# A nanobody against a Paenibacillus HPr domain

The target is an HPr domain-containing protein from Paenibacillus, of which this sequence may be one domain: MKSHEFVIHSEVSRDDLIAVFQKATHFTSDIQIYFDHHFIEHAVDAKSLVGVMLVPVDSGTKIRIEAKGDDEEEALSFIIQLLEACK

The starting binder is a 123-residue nanobody: QVQLVESGGGLVQAGGSLRLSCAASGSISKINSMGWYRQAPGKERELVAAILSGGYPIYADSVKGRFTISRDNAKNTVYLQMNSLKPEDTAVYYCNFLNFESEGSELGVSSYWGKGTPVTVSS

Computed backbone of the complex, before any changes:
């Protein structure tokens, strides 16, 4: 398992987030997005459109992305690069 | 630390071609990403293309079909072949390098930028 914390900035839209994680379906690893809402940690399946739509996109929101599987580093590095490209 | 050396910019007429190169040296991890961003005067820097060490390419919609990104992993060098150039492609083009390092369960990321190479496309 590998993880990375990303802070949502104002240039990242919900459509950007959806597009990034829809491309992640190329990887076989399980990918989860963790975020806090009202002091409770929530987790959503990053390969699920419905799941990704629930992630807050307000500027300053911290999300933690975890990948677990044979291609976990490749999957996570791919996602990080696409999120950095939204800047 | 990673050092980046860019080359290949210049002045070209619309419809022409240029090839950009960027060589990375230093502490390069097995998983990394190389790419190109551009910034025109008065505009924000935008992605042009990127390519992961495994060879997966990413293109901005505005350059799809005209630009081709490639890399030579043995030389740690990324190339951008720019064909059918238009005046709106005029910008300073920056090489970007993302270095990914694993520390336990954390995947760390370091970002490096070249100094930029100007591209001018005249009508």
């Amino acid at each position: 398992m590998k993880s990375h914390e990303f802070v949502i900035h104002s240039e990242v839209s919900r459509d950007d987030l959806i597009a990034v994680f829809q491309k992640a379906t190329h990887f076989t690893s399980d990918i989860q997005i963790y975020f806090d809402h009202h002091f409770i940690e929530h987790a959503v399946d990053a390969k699920s459109l419905v799941g990704v739509m629930l992630v807050p996109v307000d500027s300053g929101t911290k999300i933690r992305i975890e990948a677990k599987g044979d291609d976990e580093e490749e999957a996570l590095s791919f996602i990080i690069q696409l999120l950095e490209a939204c800047k | 630390q990673v050092q980046l050396v860019e080359s290949g910019g210049g002045l070209v007429q619309a419809g022409g071609s240029l090839r950009l190169s960027c060589a990375a040296s230093g502490s390069i991890s097995k998983i990394n990403s190389m790419g190109w961003y551009r910034q025109a005067p008065g505009k924000e820097r935008e992605l042009v293309a990127a390519i992961l060490s495994g060879g997966y390419p990413i293109y901005a919609d505005s350059v799809k079909g005209r630009f081709t990104i490639s890399r030579d992993n043995a030389k740690n060098t990324v190339y951008l072949q720019m064909n059918s150039l238009k005046p709106e492609d005029t910008a300073v083009y920056y090489c970007n390098f993302l270095n990914f390092e694993s520390e336990g369960s954390e995947l760390g990321v370091s970002s490096y930028w070249g100094k930029g190479t100007p591209v001018t496309v005249s009508s």

The site centers on the target helix running from E73 to A85, flanked by H26 and F27 on one side and the strand K2–H4 on the other. Numbering is sequential along each chain, not by an antibody scheme. Nothing here is measured: structures and outcomes alike are computed. Each design is compared with its parent, the best design so far.

1. F100->T replaces a CDR3 ring that packs against the target's S77 and I80. The predicted interaction suffers greatly, and no reliable pose emerges. A small, polar threonine probably cannot cover the same stretch of helix.

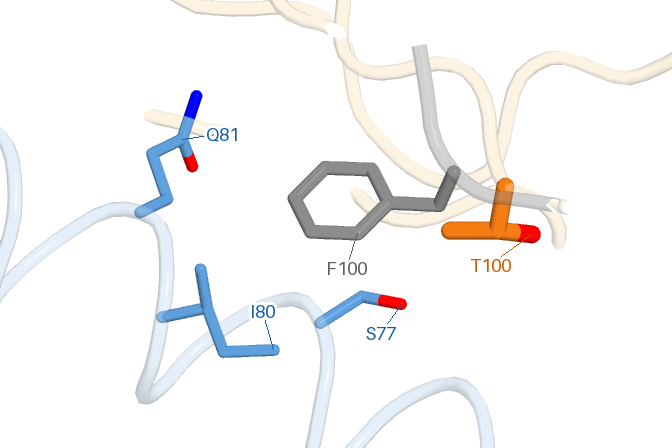
F100->T beside target S77, I80 and Q81, with the old side chain gray, the new one orange and target residues blue. In every panel, a dashed line is a polar contact in that particular model; the text goes by what most predictions agree on, which may be fewer bonds.

2. Y56->S, F100->G and S105->D come together. In the parent, Y56 of CDR2 lies against target H26 and F78, F100 covers S77 and I80, and S105 of CDR3 hydrogen-bonds to S3. Owing to these replacements, the modelled complex weakens sharply and has no dependable pose. Losing two aromatic rings is a plausible cause, though the effects cannot be separated.

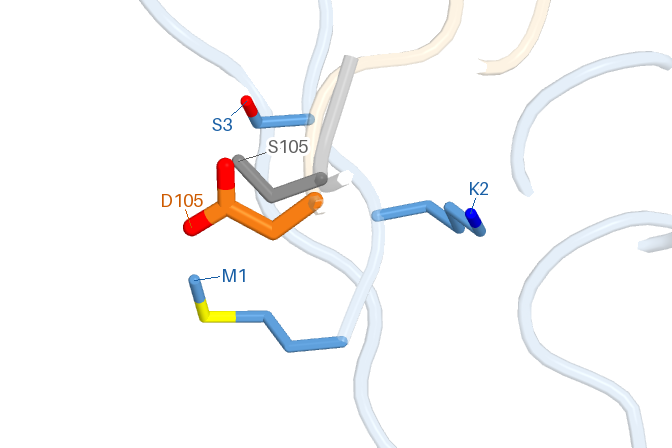
S105->D near target M1, K2 and S3.

3. L107->D alters a CDR3 leucine that rests on target L76 and S77 while hydrogen-bonding through its backbone to S3 and H4. The computed effect on binding is strongly unfavorable, leaving the pose uncertain. A carboxylate is probably costly to bury against L76.

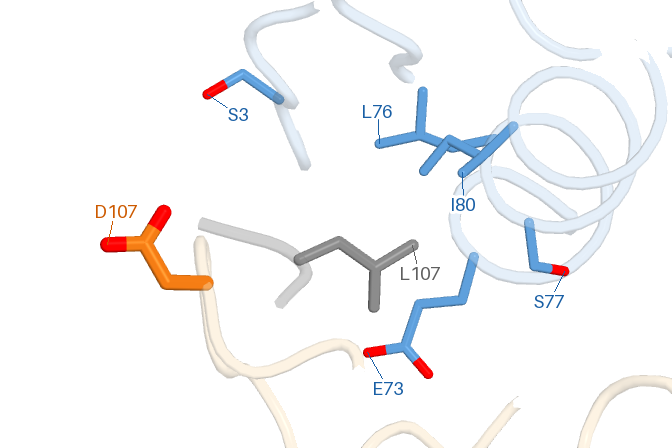
L107->D, overlaid on the parent's pose, with target S3, L76 and S77.

4. S105->P, E106->S and V109->K all fall in CDR3. S105 pairs its backbone with target S3, E106 grazes S3 and H4, and V109 packs against H4 and I80. Predicted affinity goes down steeply, with no credible pose. Proline lacks an amide hydrogen for strand pairing, and lysine brings charge to a nonpolar contact; either could be responsible.

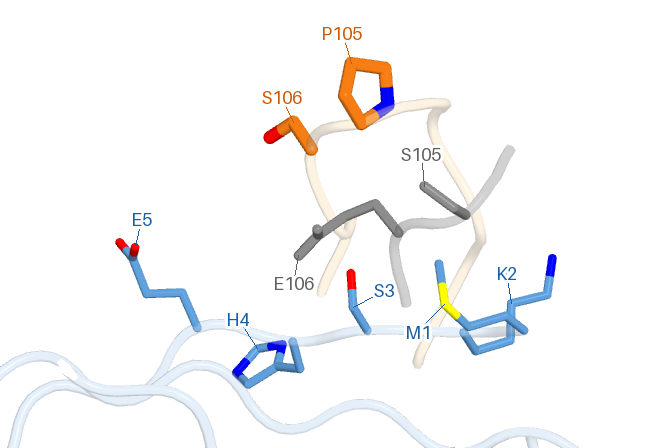
S105->P and E106->S, overlaid on the parent's pose, along target M1 to E5.

5. L107->V shortens the leucine lying on target L76 and S77. With it applied, binding is predicted to be enhanced, and this design becomes the parent. V107 packs against K2 and L76 and keeps the backbone bonds to S3 and H4. Elsewhere, binder G54 gains a backbone bond to E74, L52 reaches S77 and S105 reaches M1, while S102 loses its bond to K2. Valine remains nonpolar and favors an extended backbone, which may suit a position beside the target's strand.

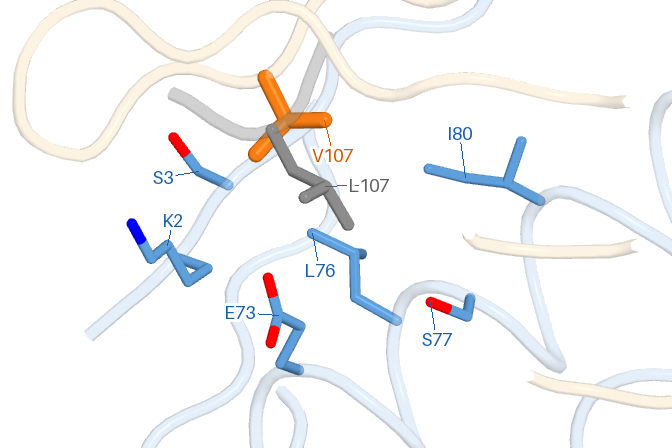
L107->V among target K2, S3, L76 and S77.

6. L98->I, G104->F and S105->A change CDR3 where L98 packs against target Q81, G104 brushes K2, and S105 contacts M1 and S3. The predicted interaction suffers severely, and the binder cannot be placed with confidence. Altered branching at 98 or lost glycine flexibility at 104 might explain it, but neither is isolated.

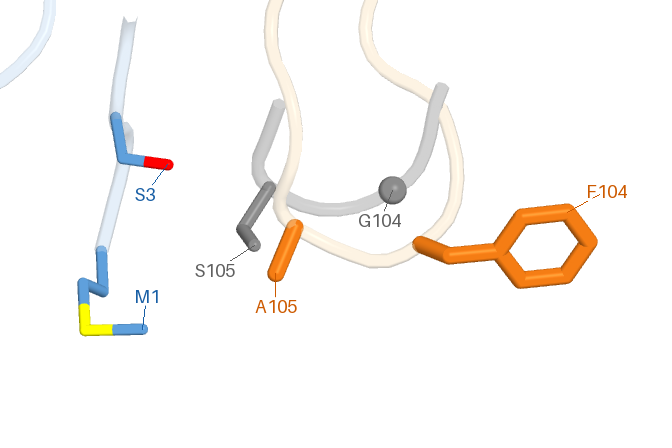
S105->A and G104->F near target M1 and S3.

7. F100->V removes the ring that now spans target L76, S77 and I80. Owing to this replacement, the modelled complex weakens greatly and loses its defined pose. Valine is nonpolar but, in this parent, apparently too short to stand in for phenylalanine.

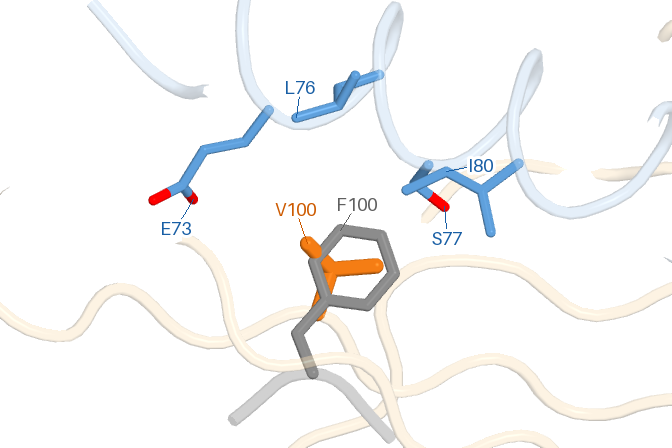
F100->V facing target L76, S77 and I80.

8. L98->V trims the leucine that lies against target Q81. The computed verdict is strongly unfavorable, again without a reliable pose. Leucine's reach and shape probably matter here, since nonpolar character alone does not suffice.

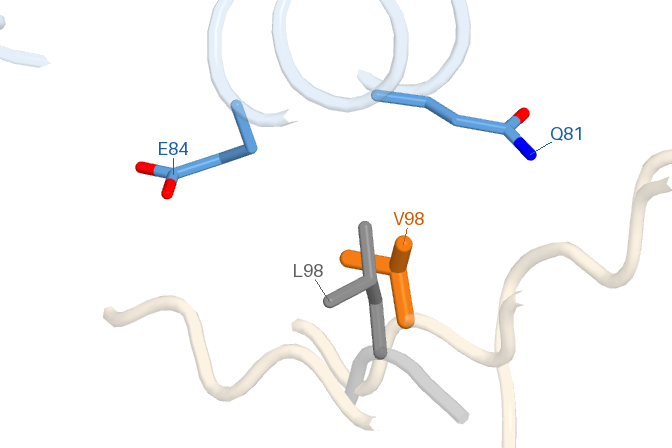
L98->V beside target Q81 and E84.

9. S33->G, L52->G and S105->G strip a side chain from each CDR. S33 hydrogen-bonds to target Q81, L52 covers E74, S77 and F78, and S105 contacts M1 and S3. Predicted affinity goes down sharply, and no convincing pose is found. The glycines may both remove contacts and loosen the loops.

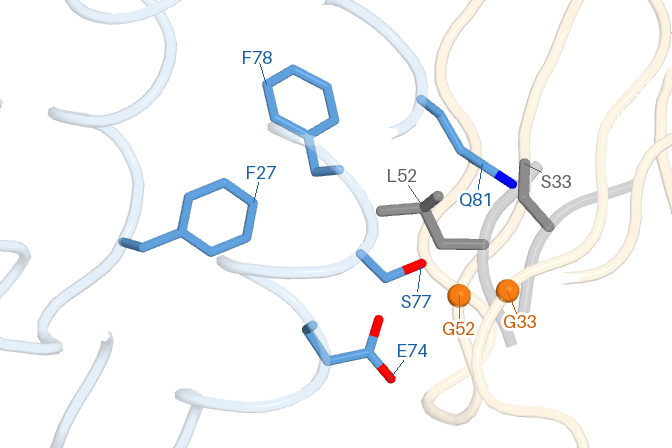
L52->G and S33->G with target E74, S77, F78 and Q81.

10. E106->P replaces a CDR3 glutamate that hydrogen-bonds to target S3. With it applied, binding is expected to be greatly reduced, and the pose is unresolved. Proline gives up that side-chain chemistry and may distort the segment running along the target's strand.

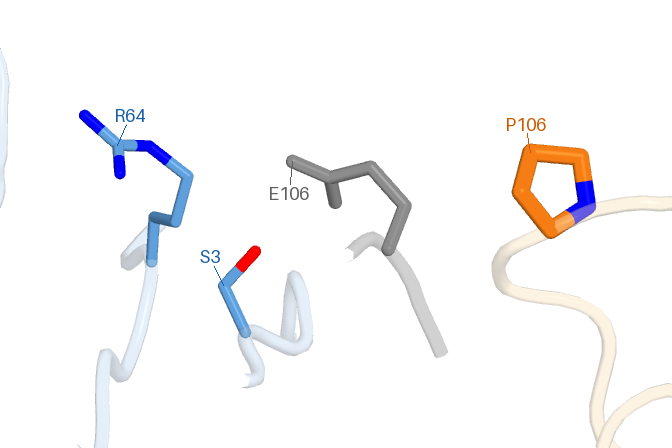
E106->P, overlaid on the parent's pose, near target S3 and R64.

11. I31->G, L52->S and F100->V reduce bulk in all three loops. I31 of CDR1 has no persistent contact in the parent, L52 covers target E74, S77 and F78, and F100 spans L76, S77 and I80. The predicted interaction benefits, and all three replacements are carried forward. S52 hydrogen-bonds to E74 and packs against it, F27 and F78; G31 grazes E73 and S77; V100 touches S77. Binder N32 gains a backbone bond to S77 and S33 packs on S77 and Q81, while Y37, A50 and I58 lose contacts with Q81. Because F100->V alone fares badly in design 7, its effect depends on the accompanying changes. Together, the smaller residues probably let CDR1 settle closer to the helix.

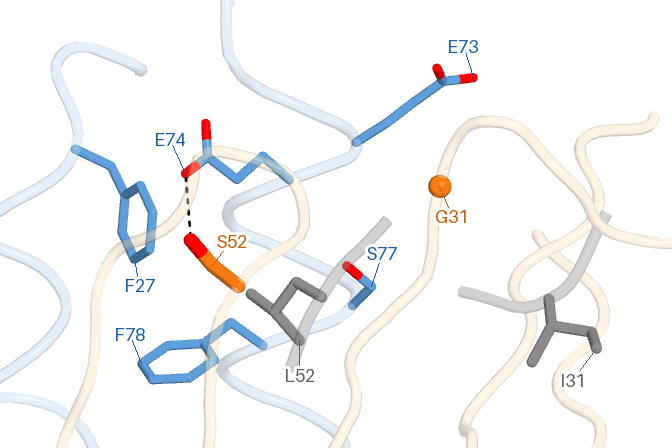
L52->S and I31->G with target F27, E73, E74, S77 and F78.

12. L98->F, V100->L and S102->L enlarge three CDR3 residues. L98 packs against target I80 and Q81, V100 touches S77, and S102 hydrogen-bonds to K2 and E73. Owing to these replacements, the modelled complex weakens. F98 extends to S77 and E84, and both new leucines pack against E73, but the hydrogen bonds from position 102 disappear. So do the N32 bond to S77 and the S33 bond to Q81, although CDR1 forms others. The added bulk may displace a better-fitting polar network.

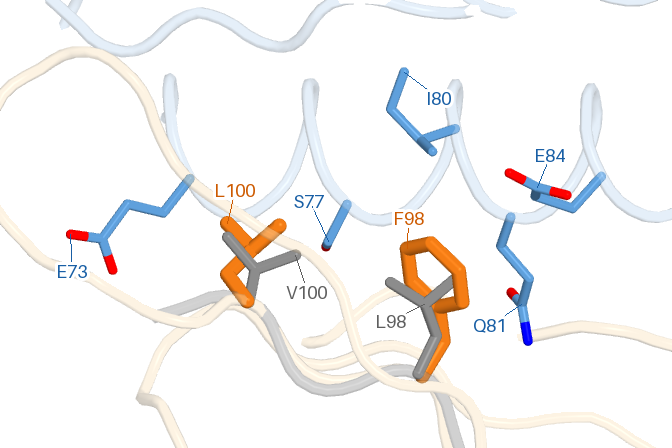
L98->F and V100->L against target E73, S77, I80, Q81 and E84.

13. E103->S changes a CDR3 glutamate with no lasting target contact. The computed effect on binding is favorable, and this design becomes the parent. S103 makes no lasting contact either, so contacts do not explain the gain. Removing a negative charge may help the approach to a site bearing E73 and E74.

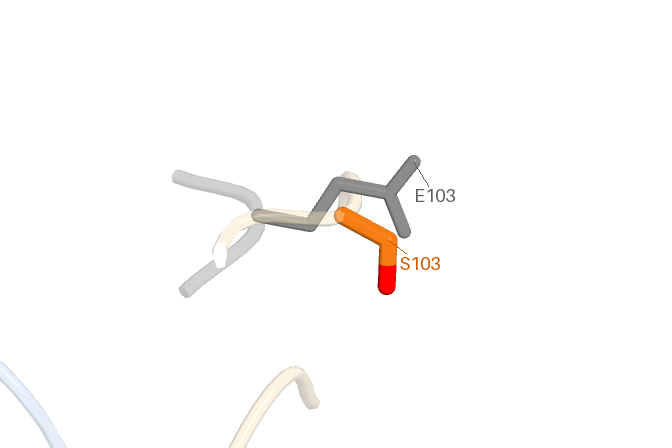
E103->S, with no target residue close enough to be drawn.

14. G31->W puts a large ring where the CDR1 backbone now hydrogen-bonds to target E73. Predicted affinity goes down. W31 packs against E73 and E74, but the bond to E73 is lost, as are the backbone bonds from binder N32 and S33 to S77. S33 bonds to F78 and Q81 instead, suggesting that the ring shifts the loop along the helix.

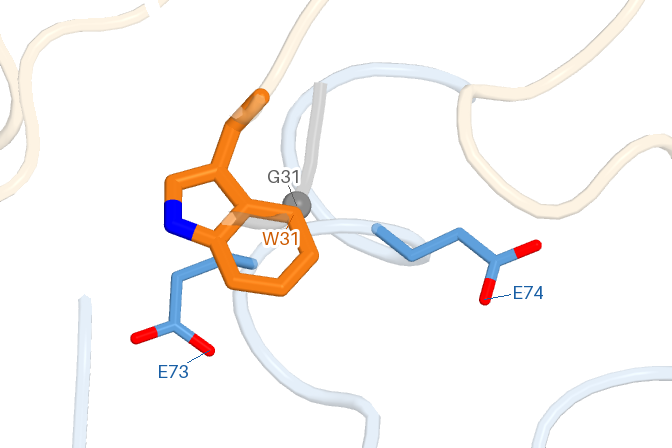
G31->W beside target E73 and E74.

15. G31->Y offers a smaller, more polar ring at the same backbone contact with target E73. With it applied, predicted binding is reduced. Y31 packs against E73, and the same backbone bonds to S77 vanish. New bonds, including one from framework R45 to the backbone of target A85, evidently do not compensate. Both rings seem to obstruct the close approach that glycine allows.

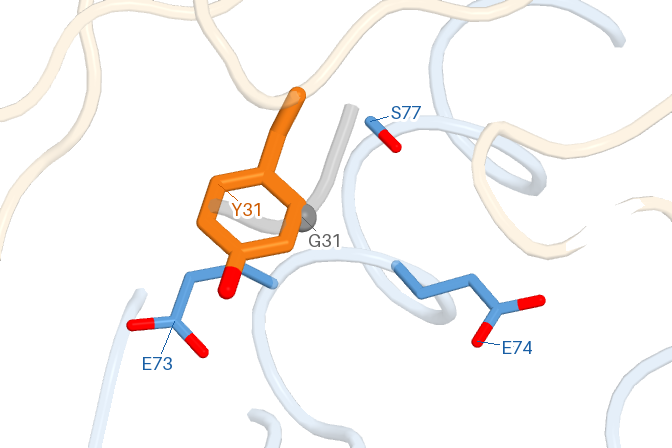
G31->Y near target E73, E74 and S77.

16. S33->Q, Y56->T and V107->N involve all three loops. S33 nestles among target S77, F78 and Q81, Y56 covers K23, H26 and F78, and V107 no longer holds a steady contact. The predicted interaction suffers greatly, with no trustworthy pose. Crowding at 33 and loss of the ring at 56 are both plausible causes.

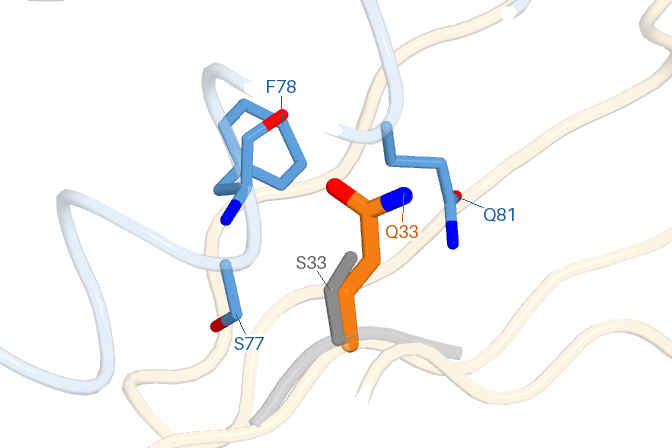
S33->Q, overlaid on the parent's pose, with target S77, F78 and Q81.

Design 13 is the best overall, carrying I31->G, L52->S, F100->V, E103->S and L107->V. Its interface is confidently modelled, and it is predicted to bind far better than the starting nanobody.

Its sequence is: QVQLVESGGGLVQAGGSLRLSCAASGSISKGNSMGWYRQAPGKERELVAAISSGGYPIYADSVKGRFTISRDNAKNTVYLQMNSLKPEDTAVYYCNFLNVESSGSEVGVSSYWGKGTPVTVSS

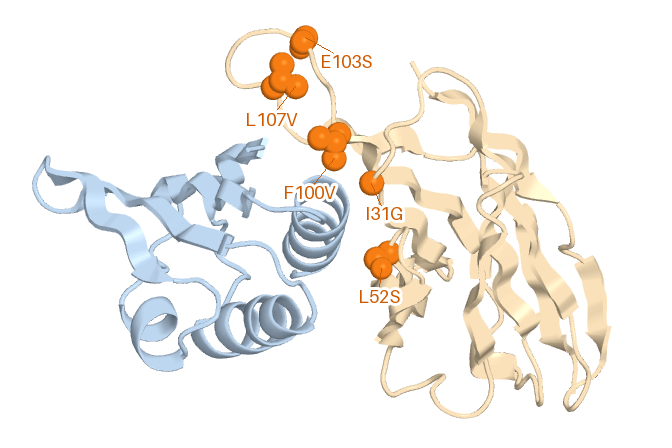
The final complex, with the target pale blue, the binder pale orange and side chains that differ from the start as orange spheres.

The predictions favor a binder that fits closely along the target's E73–A85 helix. In CDR1, glycine at 31 and serine at 33 accompany a run of backbone hydrogen bonds to target E73 and S77. In CDR2, a small polar S52 bonds to E74, while Y56 and I58 cover the patch around F78, although their individual importance is untested. Framework Y37 and L47 rest on target A85. CDR3 supplies nonpolar packing around L76, I80 and Q81 through L98 and V109, and valine is preferred at 107. Position 100 depends on context: phenylalanine is favored beside I31 and L52, and valine serves alongside G31 and S52.

The predictions also favor serine over glutamate at binder position 103. They argue against aromatic rings at 31, a shorter side chain at 98, proline at 106, aspartate at 107, and shrinking position 100 on its own.